# Antibody Fv designs against a DUF559 domain-containing protein

The target was a DUF559 domain-containing protein from a marine sediment metagenome.

Target sequence: MSKLSDEVYDKFREWYPHFTIRKEHYVNYKGSRLFFDFFIKELNLLIECQGQQHYEFNKHFHGDKLVFLDSKARDNLKIEYAEENRMALMLIRYNDKIEYRLMQSNIMKAILKVKLS

The site was a largely helical surface with an adjoining loop, where hydrophobic side chains lay among lysines and an arginine.

Starting design: VH: DVQLQESGPSLVKPSQTLSLTCSVTGDSIADEAWSWIRKFPGNRLEYMGYVFDDGNNFYNPSLKSRISITRDTSKNQYYLDLNSVTTEDTATYYCANAAPEYWGQGTLVTVSA VL: DIVLTQSPATLSVTPGNSVSLSCRASQSVSFQLHWYQQKSHESPRLLIKFISEKVSGIPSRFSGSGSGTDFTLSINSVETEDFGMYFCQQLNGLLPTFGGGTKLEIK

Folding the sequences together gives this model.
């Protein structure tokens, strides 16, 4: 669990005390082991926290193309899994404000998008 | 603090297009889904539709051929166009986020000749 | 479309007494049922989301409950500031819909 995911967990536990929030939610999908930072069963909602290292590409590891491409492939599998299973998927970036209003809005957006797909 | 304010005409003639603007201050509209909701005389609320941050939208089927919701992130505004209005479109119009959780103050639009 | 039927249409209560407001859905609604308060000349105010989760700043006398098709907003020891319209709303179906409302008024 990253520092971002710890902060998110603490805030969501405070804001939604009646929901069950599973940490490190594991699925096996098309031969790959996928871990989501959180799963909230009551909302059928998967949550991924993406730290700054997720977006700081290439400069540090120009010879690490395979590691970067494998990371992108895993991200695509997670999106595909969520879509195939009609689960909402919420991404939280390292520079997002962890405020009740914005997180609630993002939860609702994720839920509404599932209904339209 | 996020604030929403509706603007536009308070009187529209039948068969014309009702055009409203929602101005959002205190945060960017770019990363949220936004909606229009109206309240008829008699206190009935109707969810009209919403637009996502990618520009895709959903419209209430009862309004589908008449409604358009668009946005302009450079102005931090989003818009309602309702075509071919009748007196039955007289209502207080609210902009809100899609949940909805926070609402504009509402603007009364009367449709009459 | 999911139709939400609120009852009673009007509920008269003496301050200090407790009340329950009913919202019945035409088909099952999961956790996506919310309650709003609207006072005269004001915009709707979200009170309860996801059936039972109070919005920050909402007094403890408000609570929500229910499941399936039957939902209840409860107000323990009604205060004079509580009079107004109350609406339920669902986001379970493709089209979000509101109930017809309950007017809470002084007896």

Binder residues are labelled VH or VL and numbered sequentially along each chain; all others belong to the target. All structures and effects on binding were computed from predictions of the interface, and none was measured.

## Design 1

VH aspartate 31 (CDR-H1), whose backbone hydrogen-bonded to Lys109, was changed to threonine, and VH glutamate 101 (CDR-H3), which grazed Tyr100 and Gln104, to lysine. Predicted affinity decreased sharply, and no reliable pose emerged. Together the mutations made the binder more positive, probably a poor match for this basic site.

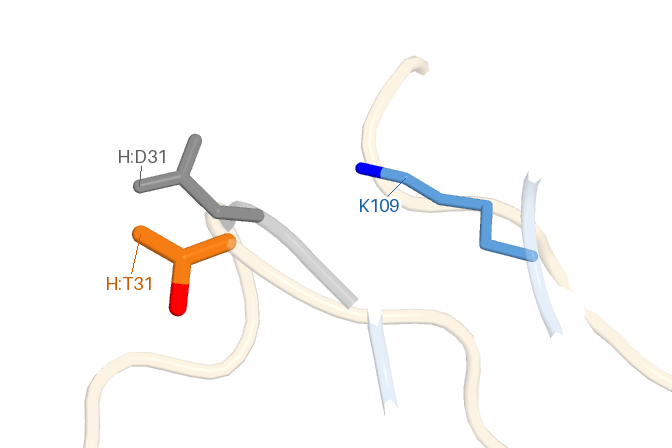
VH aspartate 31 to threonine near Lys109, overlaid on the earlier pose, with the old side chain gray, the new one orange and the target blue. These views use one predicted model apiece and draw its polar contacts as dashes; a bond that most other predictions lack is treated as absent in the text.

## Design 2

VL asparagine 92 (CDR-L3), backbone-bonded to Lys115, became leucine. The mutation was predicted to be harmless but was not kept. Leucine only brushed Lys115, while the backbone of VL Gly93 took over the hydrogen bond, which may have compensated.

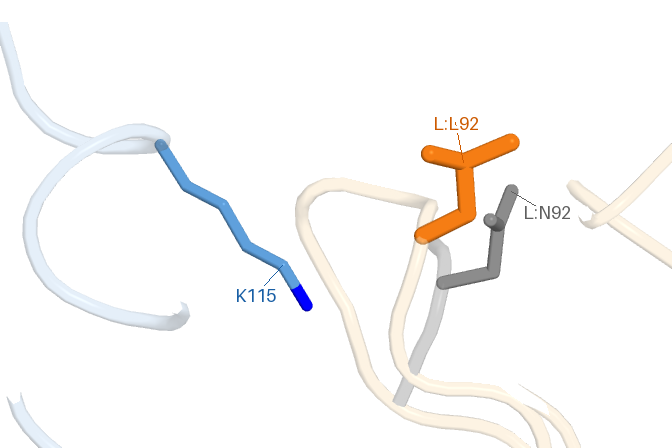
VL asparagine 92 to leucine beside Lys115.

## Design 3

VH glutamate 32, which hydrogen-bonded to Ser105, went to asparagine, and VL phenylalanine 50 (CDR-L2), which lay against Phe19, Leu43 and Met108, to aspartate. The design ranked far lower and could not be placed with confidence. A carboxylate in that hydrophobic patch was a plausible cause, though neither mutation was tested alone.

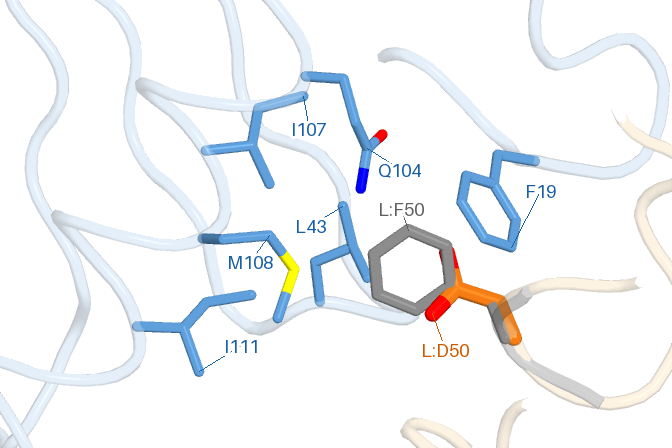
VL phenylalanine 50 to aspartate near Phe19, Leu43 and Met108, overlaid on the earlier pose.

## Design 4

This design changed VH phenylalanine 58 (CDR-H2), resting on Leu116, to tyrosine, and VH glutamate 101, at the edge of Tyr100 and Gln104, to arginine. The pair was predicted to be very harmful, leaving the pose uncertain. As in design 1, a positive charge at VH 101 was the suspect.

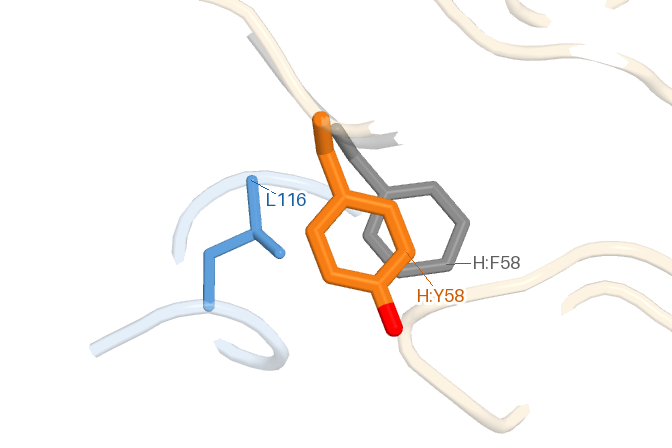
VH phenylalanine 58 to tyrosine near Leu116, overlaid on the earlier pose.

## Design 5

VH alanine 33, barely reaching Lys109, became valine, and VL glutamate 53, lying against His18, became asparagine. The modelled interaction got much stronger, making this the best design so far.

Valine packed on Lys109, while asparagine packed on Tyr16 and hydrogen-bonded to the His18 backbone. VH Glu101 also gained a hydrogen bond to Tyr100. Unlike a carboxylate, an amide can donate hydrogen bonds, which may have suited the loop, but valine's added bulk could also have contributed.

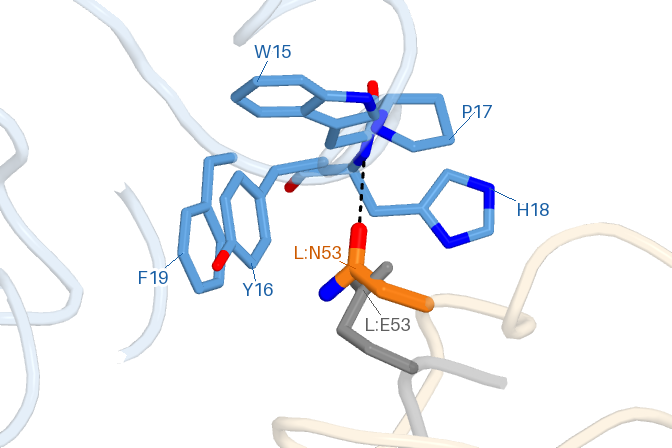
VL glutamate 53 to asparagine beside the loop residues Tyr16, Pro17, His18 and Phe19.

## Design 6

VH alanine 99, in slight contact with Met108, was mutated to serine. Predicted affinity increased, and the mutation was carried forward. Serine touched Met108 just as lightly, but VL Lys49 gained hydrogen bonds to Tyr16 and Gln104, suggesting an indirect benefit.

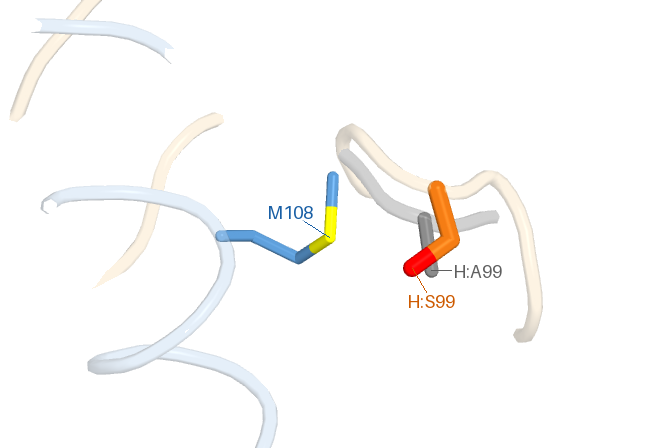
VH alanine 99 to serine near Met108.

## Design 7

VH alanine 98, which skimmed Leu112, was changed to methionine. This was predicted to diminish binding greatly. Methionine did pack on Leu112, but VL Leu91 lost its packing there and VL Lys49 its bond to Tyr16. The longer side chain probably crowded the interface.

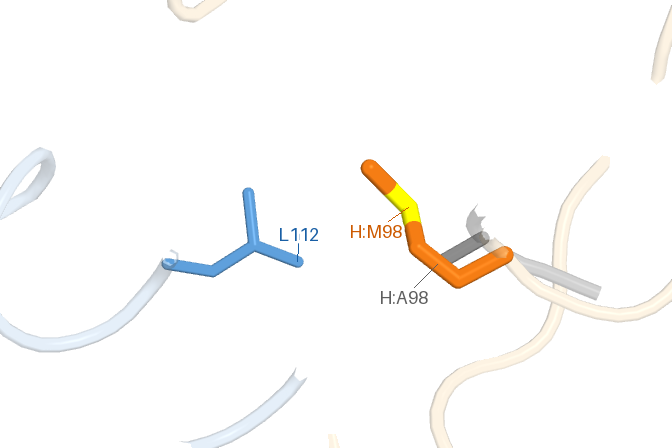
VH alanine 98 to methionine beside Leu112.

## Design 8

VH phenylalanine 52, spread across Lys109, Leu112, Lys113 and Leu116, became aspartate. VL proline 96, with no steady target contact, became phenylalanine. The design ranked higher and became the best so far.

Aspartate made no lasting contact, and the new phenylalanine only brushed Met108 and Leu112. Elsewhere, VH Ala98 packed on Met108, VL Phe31 reached Lys41, and VL Gln32 bonded to the Glu42 backbone. Extra negative charge near the lysines, better filling beside the helix, or both may have outweighed the lost packing.

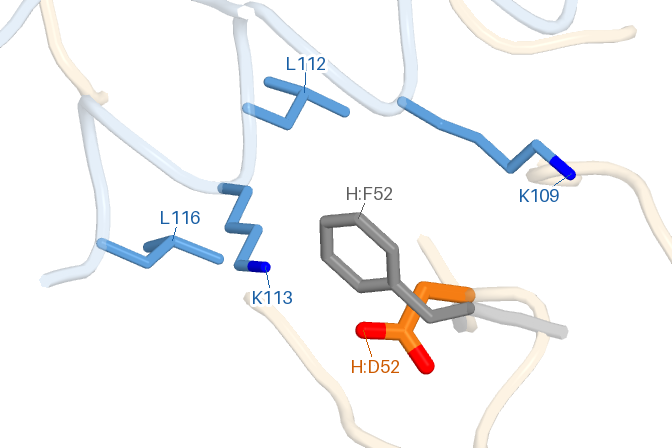
VH phenylalanine 52 to aspartate near Lys109, Leu112, Lys113 and Leu116.

## Design 9

VH tyrosine 50, packed on Leu112, went to asparagine, and VL glycine 93, grazing Lys115, to proline. Predicted affinity decreased steeply. The pose shifted: proline met Ile111, asparagine hardly touched the target, and VH Asp31 lost its bond to Lys109. Removing the ring or stiffening CDR-L3 could each have unseated the binder.

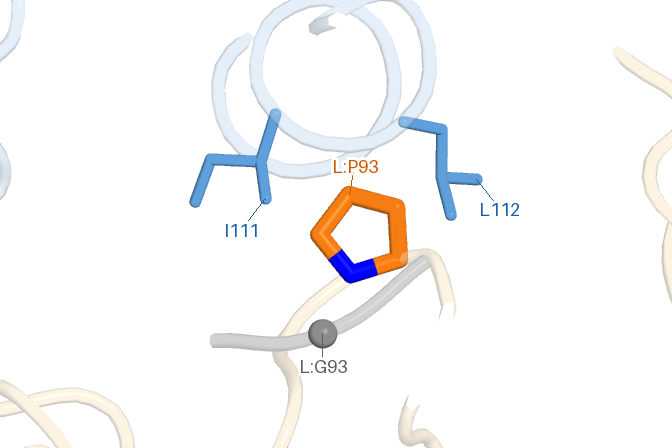
VL glycine 93 to proline near Ile111 and Leu112, with the old binder overlaid on the new pose.

## Design 10

VH valine 33, now against Leu112, was changed to threonine. VL asparagine 53, which engaged Tyr16 and the His18 backbone, was changed to proline. The modelled interaction got much weaker. Threonine made a backbone bond to Ser105, and proline merely packed on His18. Losing nonpolar packing and a hydrogen bond to the loop may both have mattered.

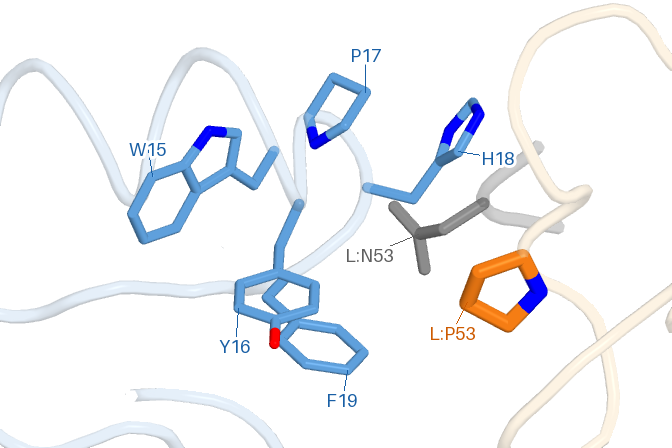
VL asparagine 53 to proline beside Tyr16, Pro17, His18 and Phe19.

## Design 11

VL phenylalanine 96, lightly touching Met108 and Leu112, became lysine. The mutation was predicted to be harmful. Lysine brushed the same residues, but the bonds from VL Gln32 to Glu42 and VL Ser52 to His18 disappeared. A charge probably fitted these hydrophobic surroundings less well than the ring.

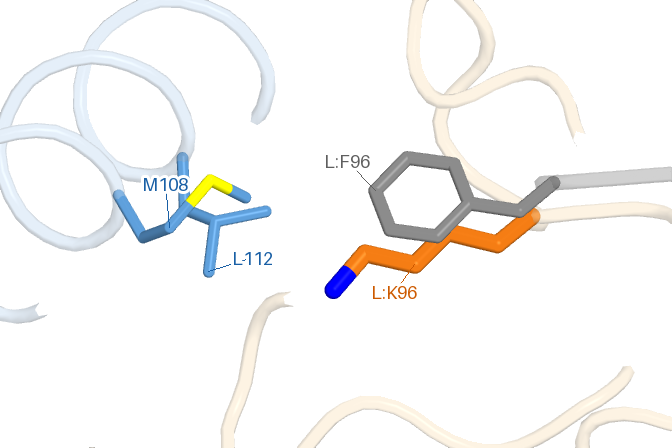
VL phenylalanine 96 to lysine near Met108 and Leu112.

## Design 12

VL leucine 91, backbone-bonded to Lys115, went to tyrosine, and VL leucine 94, packed on that lysine, to isoleucine. The design ranked lower. Tyrosine kept the bond and reached Met108, but isoleucine only skimmed Lys115 and Leu116, and contacts with Lys41 and Glu42 were lost. The altered shapes may have displaced VL slightly.

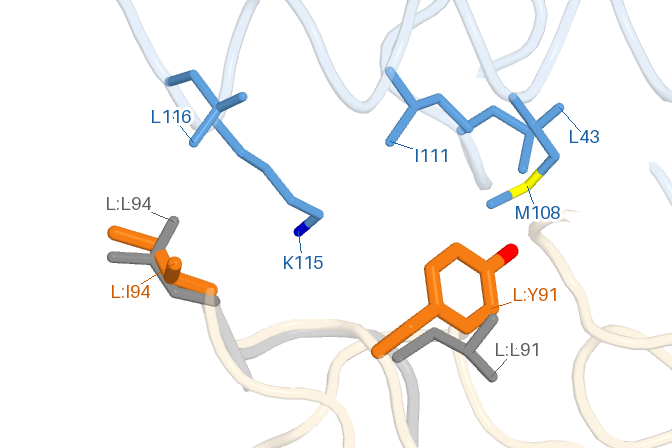
VL leucine 91 to tyrosine and leucine 94 to isoleucine near Leu43, Met108, Ile111, Lys115 and Leu116.

## Design 13

VH tyrosine 50, on Leu112, became phenylalanine, and VL asparagine 53, on Tyr16 and His18, became glycine. Predicted affinity decreased greatly. Phenylalanine packed on Leu112 and Leu116, whereas glycine scarcely met His18, and VL Lys49 lost its bond to Tyr16. A loosened hold on the loop was the likelier cause.

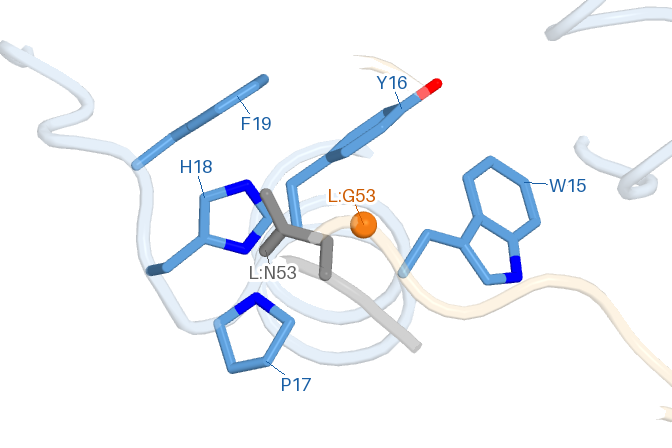
VL asparagine 53 to glycine beside Tyr16, Pro17, His18 and Phe19.

## Design 14

VH tyrosine 50, on Leu112, again became phenylalanine, this time with VL phenylalanine 50, which covered Tyr16, Phe19 and Leu43, changed to tyrosine. Predicted affinity held about level, and neither mutation was kept. Both rings preserved the packing, with the VH ring adding Leu116. This tolerance pointed further to glycine as the problem in design 13.

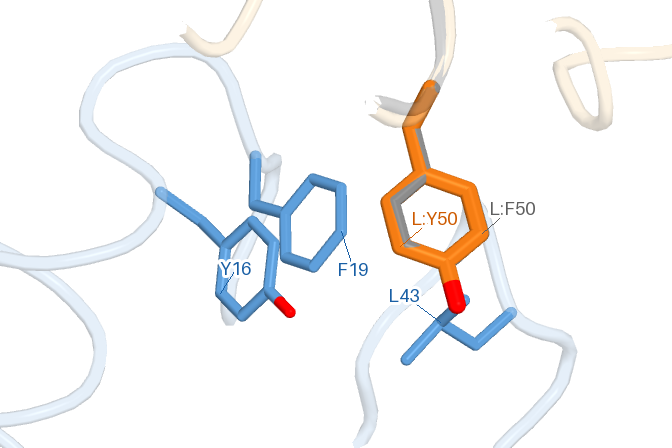
VL phenylalanine 50 to tyrosine against Tyr16, Phe19 and Leu43.

## Design 15

VH tyrosine 50, on Leu112, was mutated to methionine, and VH tyrosine 102, stacked against Arg101, to isoleucine. The pair was predicted to diminish binding severely. Both replacements barely reached those partners, and VH Val2 and VH Asp27 lost their packing on Arg101. Aliphatic side chains apparently could not replace one or both flat rings.

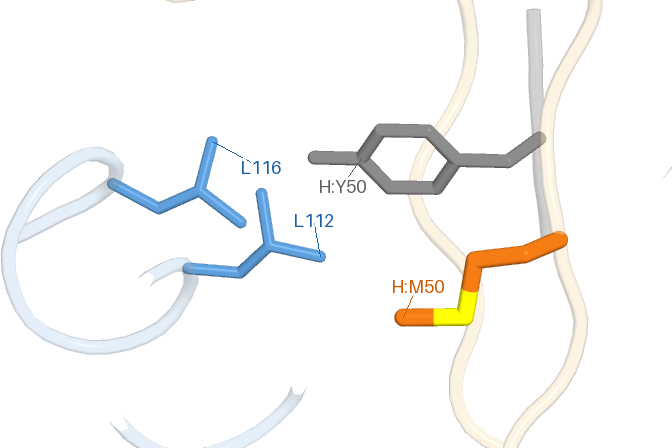
VH tyrosine 50 to methionine near Leu112 and Leu116.

## Design 16

The same residues, against Leu112 and Arg101, changed again: VH tyrosine 50 to histidine and VH tyrosine 102 to arginine. The design ranked far lower. Histidine packed on Met108 instead, and arginine found no steady partner. Repulsion from Arg101 and poorer cover of Leu112 were both plausible reasons.

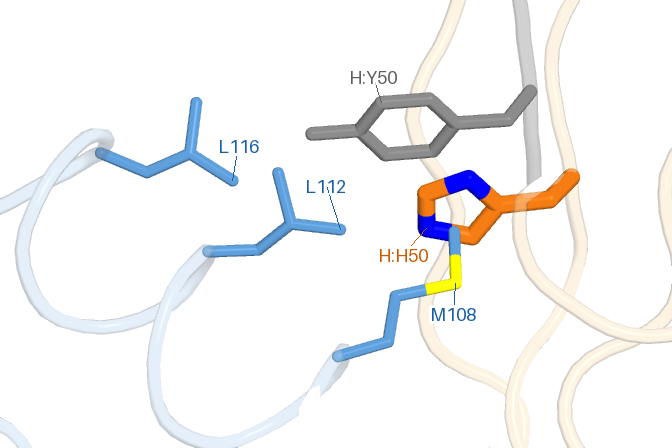
VH tyrosine 50 to histidine near Met108, Leu112 and Leu116.

## Design 17

VH aspartate 53, salt-bridged to Lys109, became valine, and VL glycine 93, grazing Lys115, became tryptophan. The modelled interaction got far weaker. Valine touched Lys109 without the charge pairing, tryptophan made no stable contact, and VL Leu91 lost its backbone bond to Lys115. Either the missing salt bridge or a disturbed CDR-L3 could have been responsible.

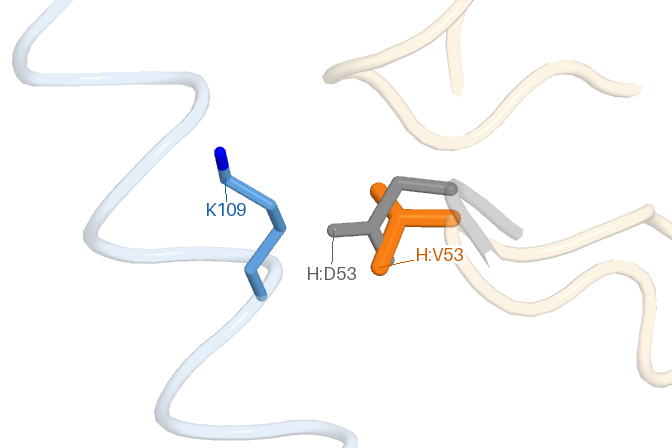
VH aspartate 53 to valine beside Lys109.

## The final design and what the target wants

Design 8 was the best overall, ranking far above the start with a confidently predicted interface. It carried VH alanine 33 to valine, phenylalanine 52 to aspartate and alanine 99 to serine, plus VL glutamate 53 to asparagine and proline 96 to phenylalanine.

Final design: VH: DVQLQESGPSLVKPSQTLSLTCSVTGDSIADEVWSWIRKFPGNRLEYMGYVDDDGNNFYNPSLKSRISITRDTSKNQYYLDLNSVTTEDTATYYCANASPEYWGQGTLVTVSA VL: DIVLTQSPATLSVTPGNSVSLSCRASQSVSFQLHWYQQKSHESPRLLIKFISNKVSGIPSRFSGSGSGTDFTLSINSVETEDFGMYFCQQLNGLLFTFGGGTKLEIK

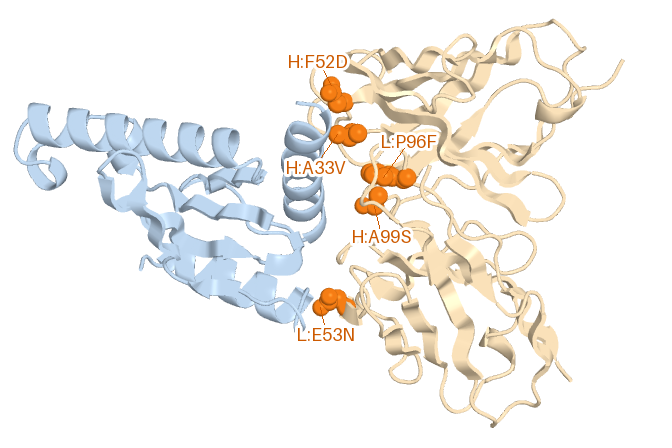
The final complex, with the target pale blue, the binder pale orange and the mutated side chains as orange spheres.

The predictions favored an acidic VH facing the basic helix, with VH Asp27 and Glu32 paired with Arg101, VH Asp53 with Lys109, and VH Glu101 bonded to Tyr100. They favored aromatic rings at VH 50 on Leu112, VH 102 on Arg101, VL 50 on Phe19 and Leu43, and VL 96 near Met108. Compact side chains suited VH 33, 98 and 99. Around the target's loop, the preferred arrangement was hydrogen bonding from VL Lys49, Ser52 and Asn53, while the CDR-L3 backbone held Lys115.

Taken singly, methionine at VH 98 and lysine at VL 96 were predicted to be harmful. On the less certain evidence of paired mutations, the predictions also argued against positive charge at VH 101 or 102, an acid at VL 50, and replacing VH Asp53, VL Asn53 or VL Gly93.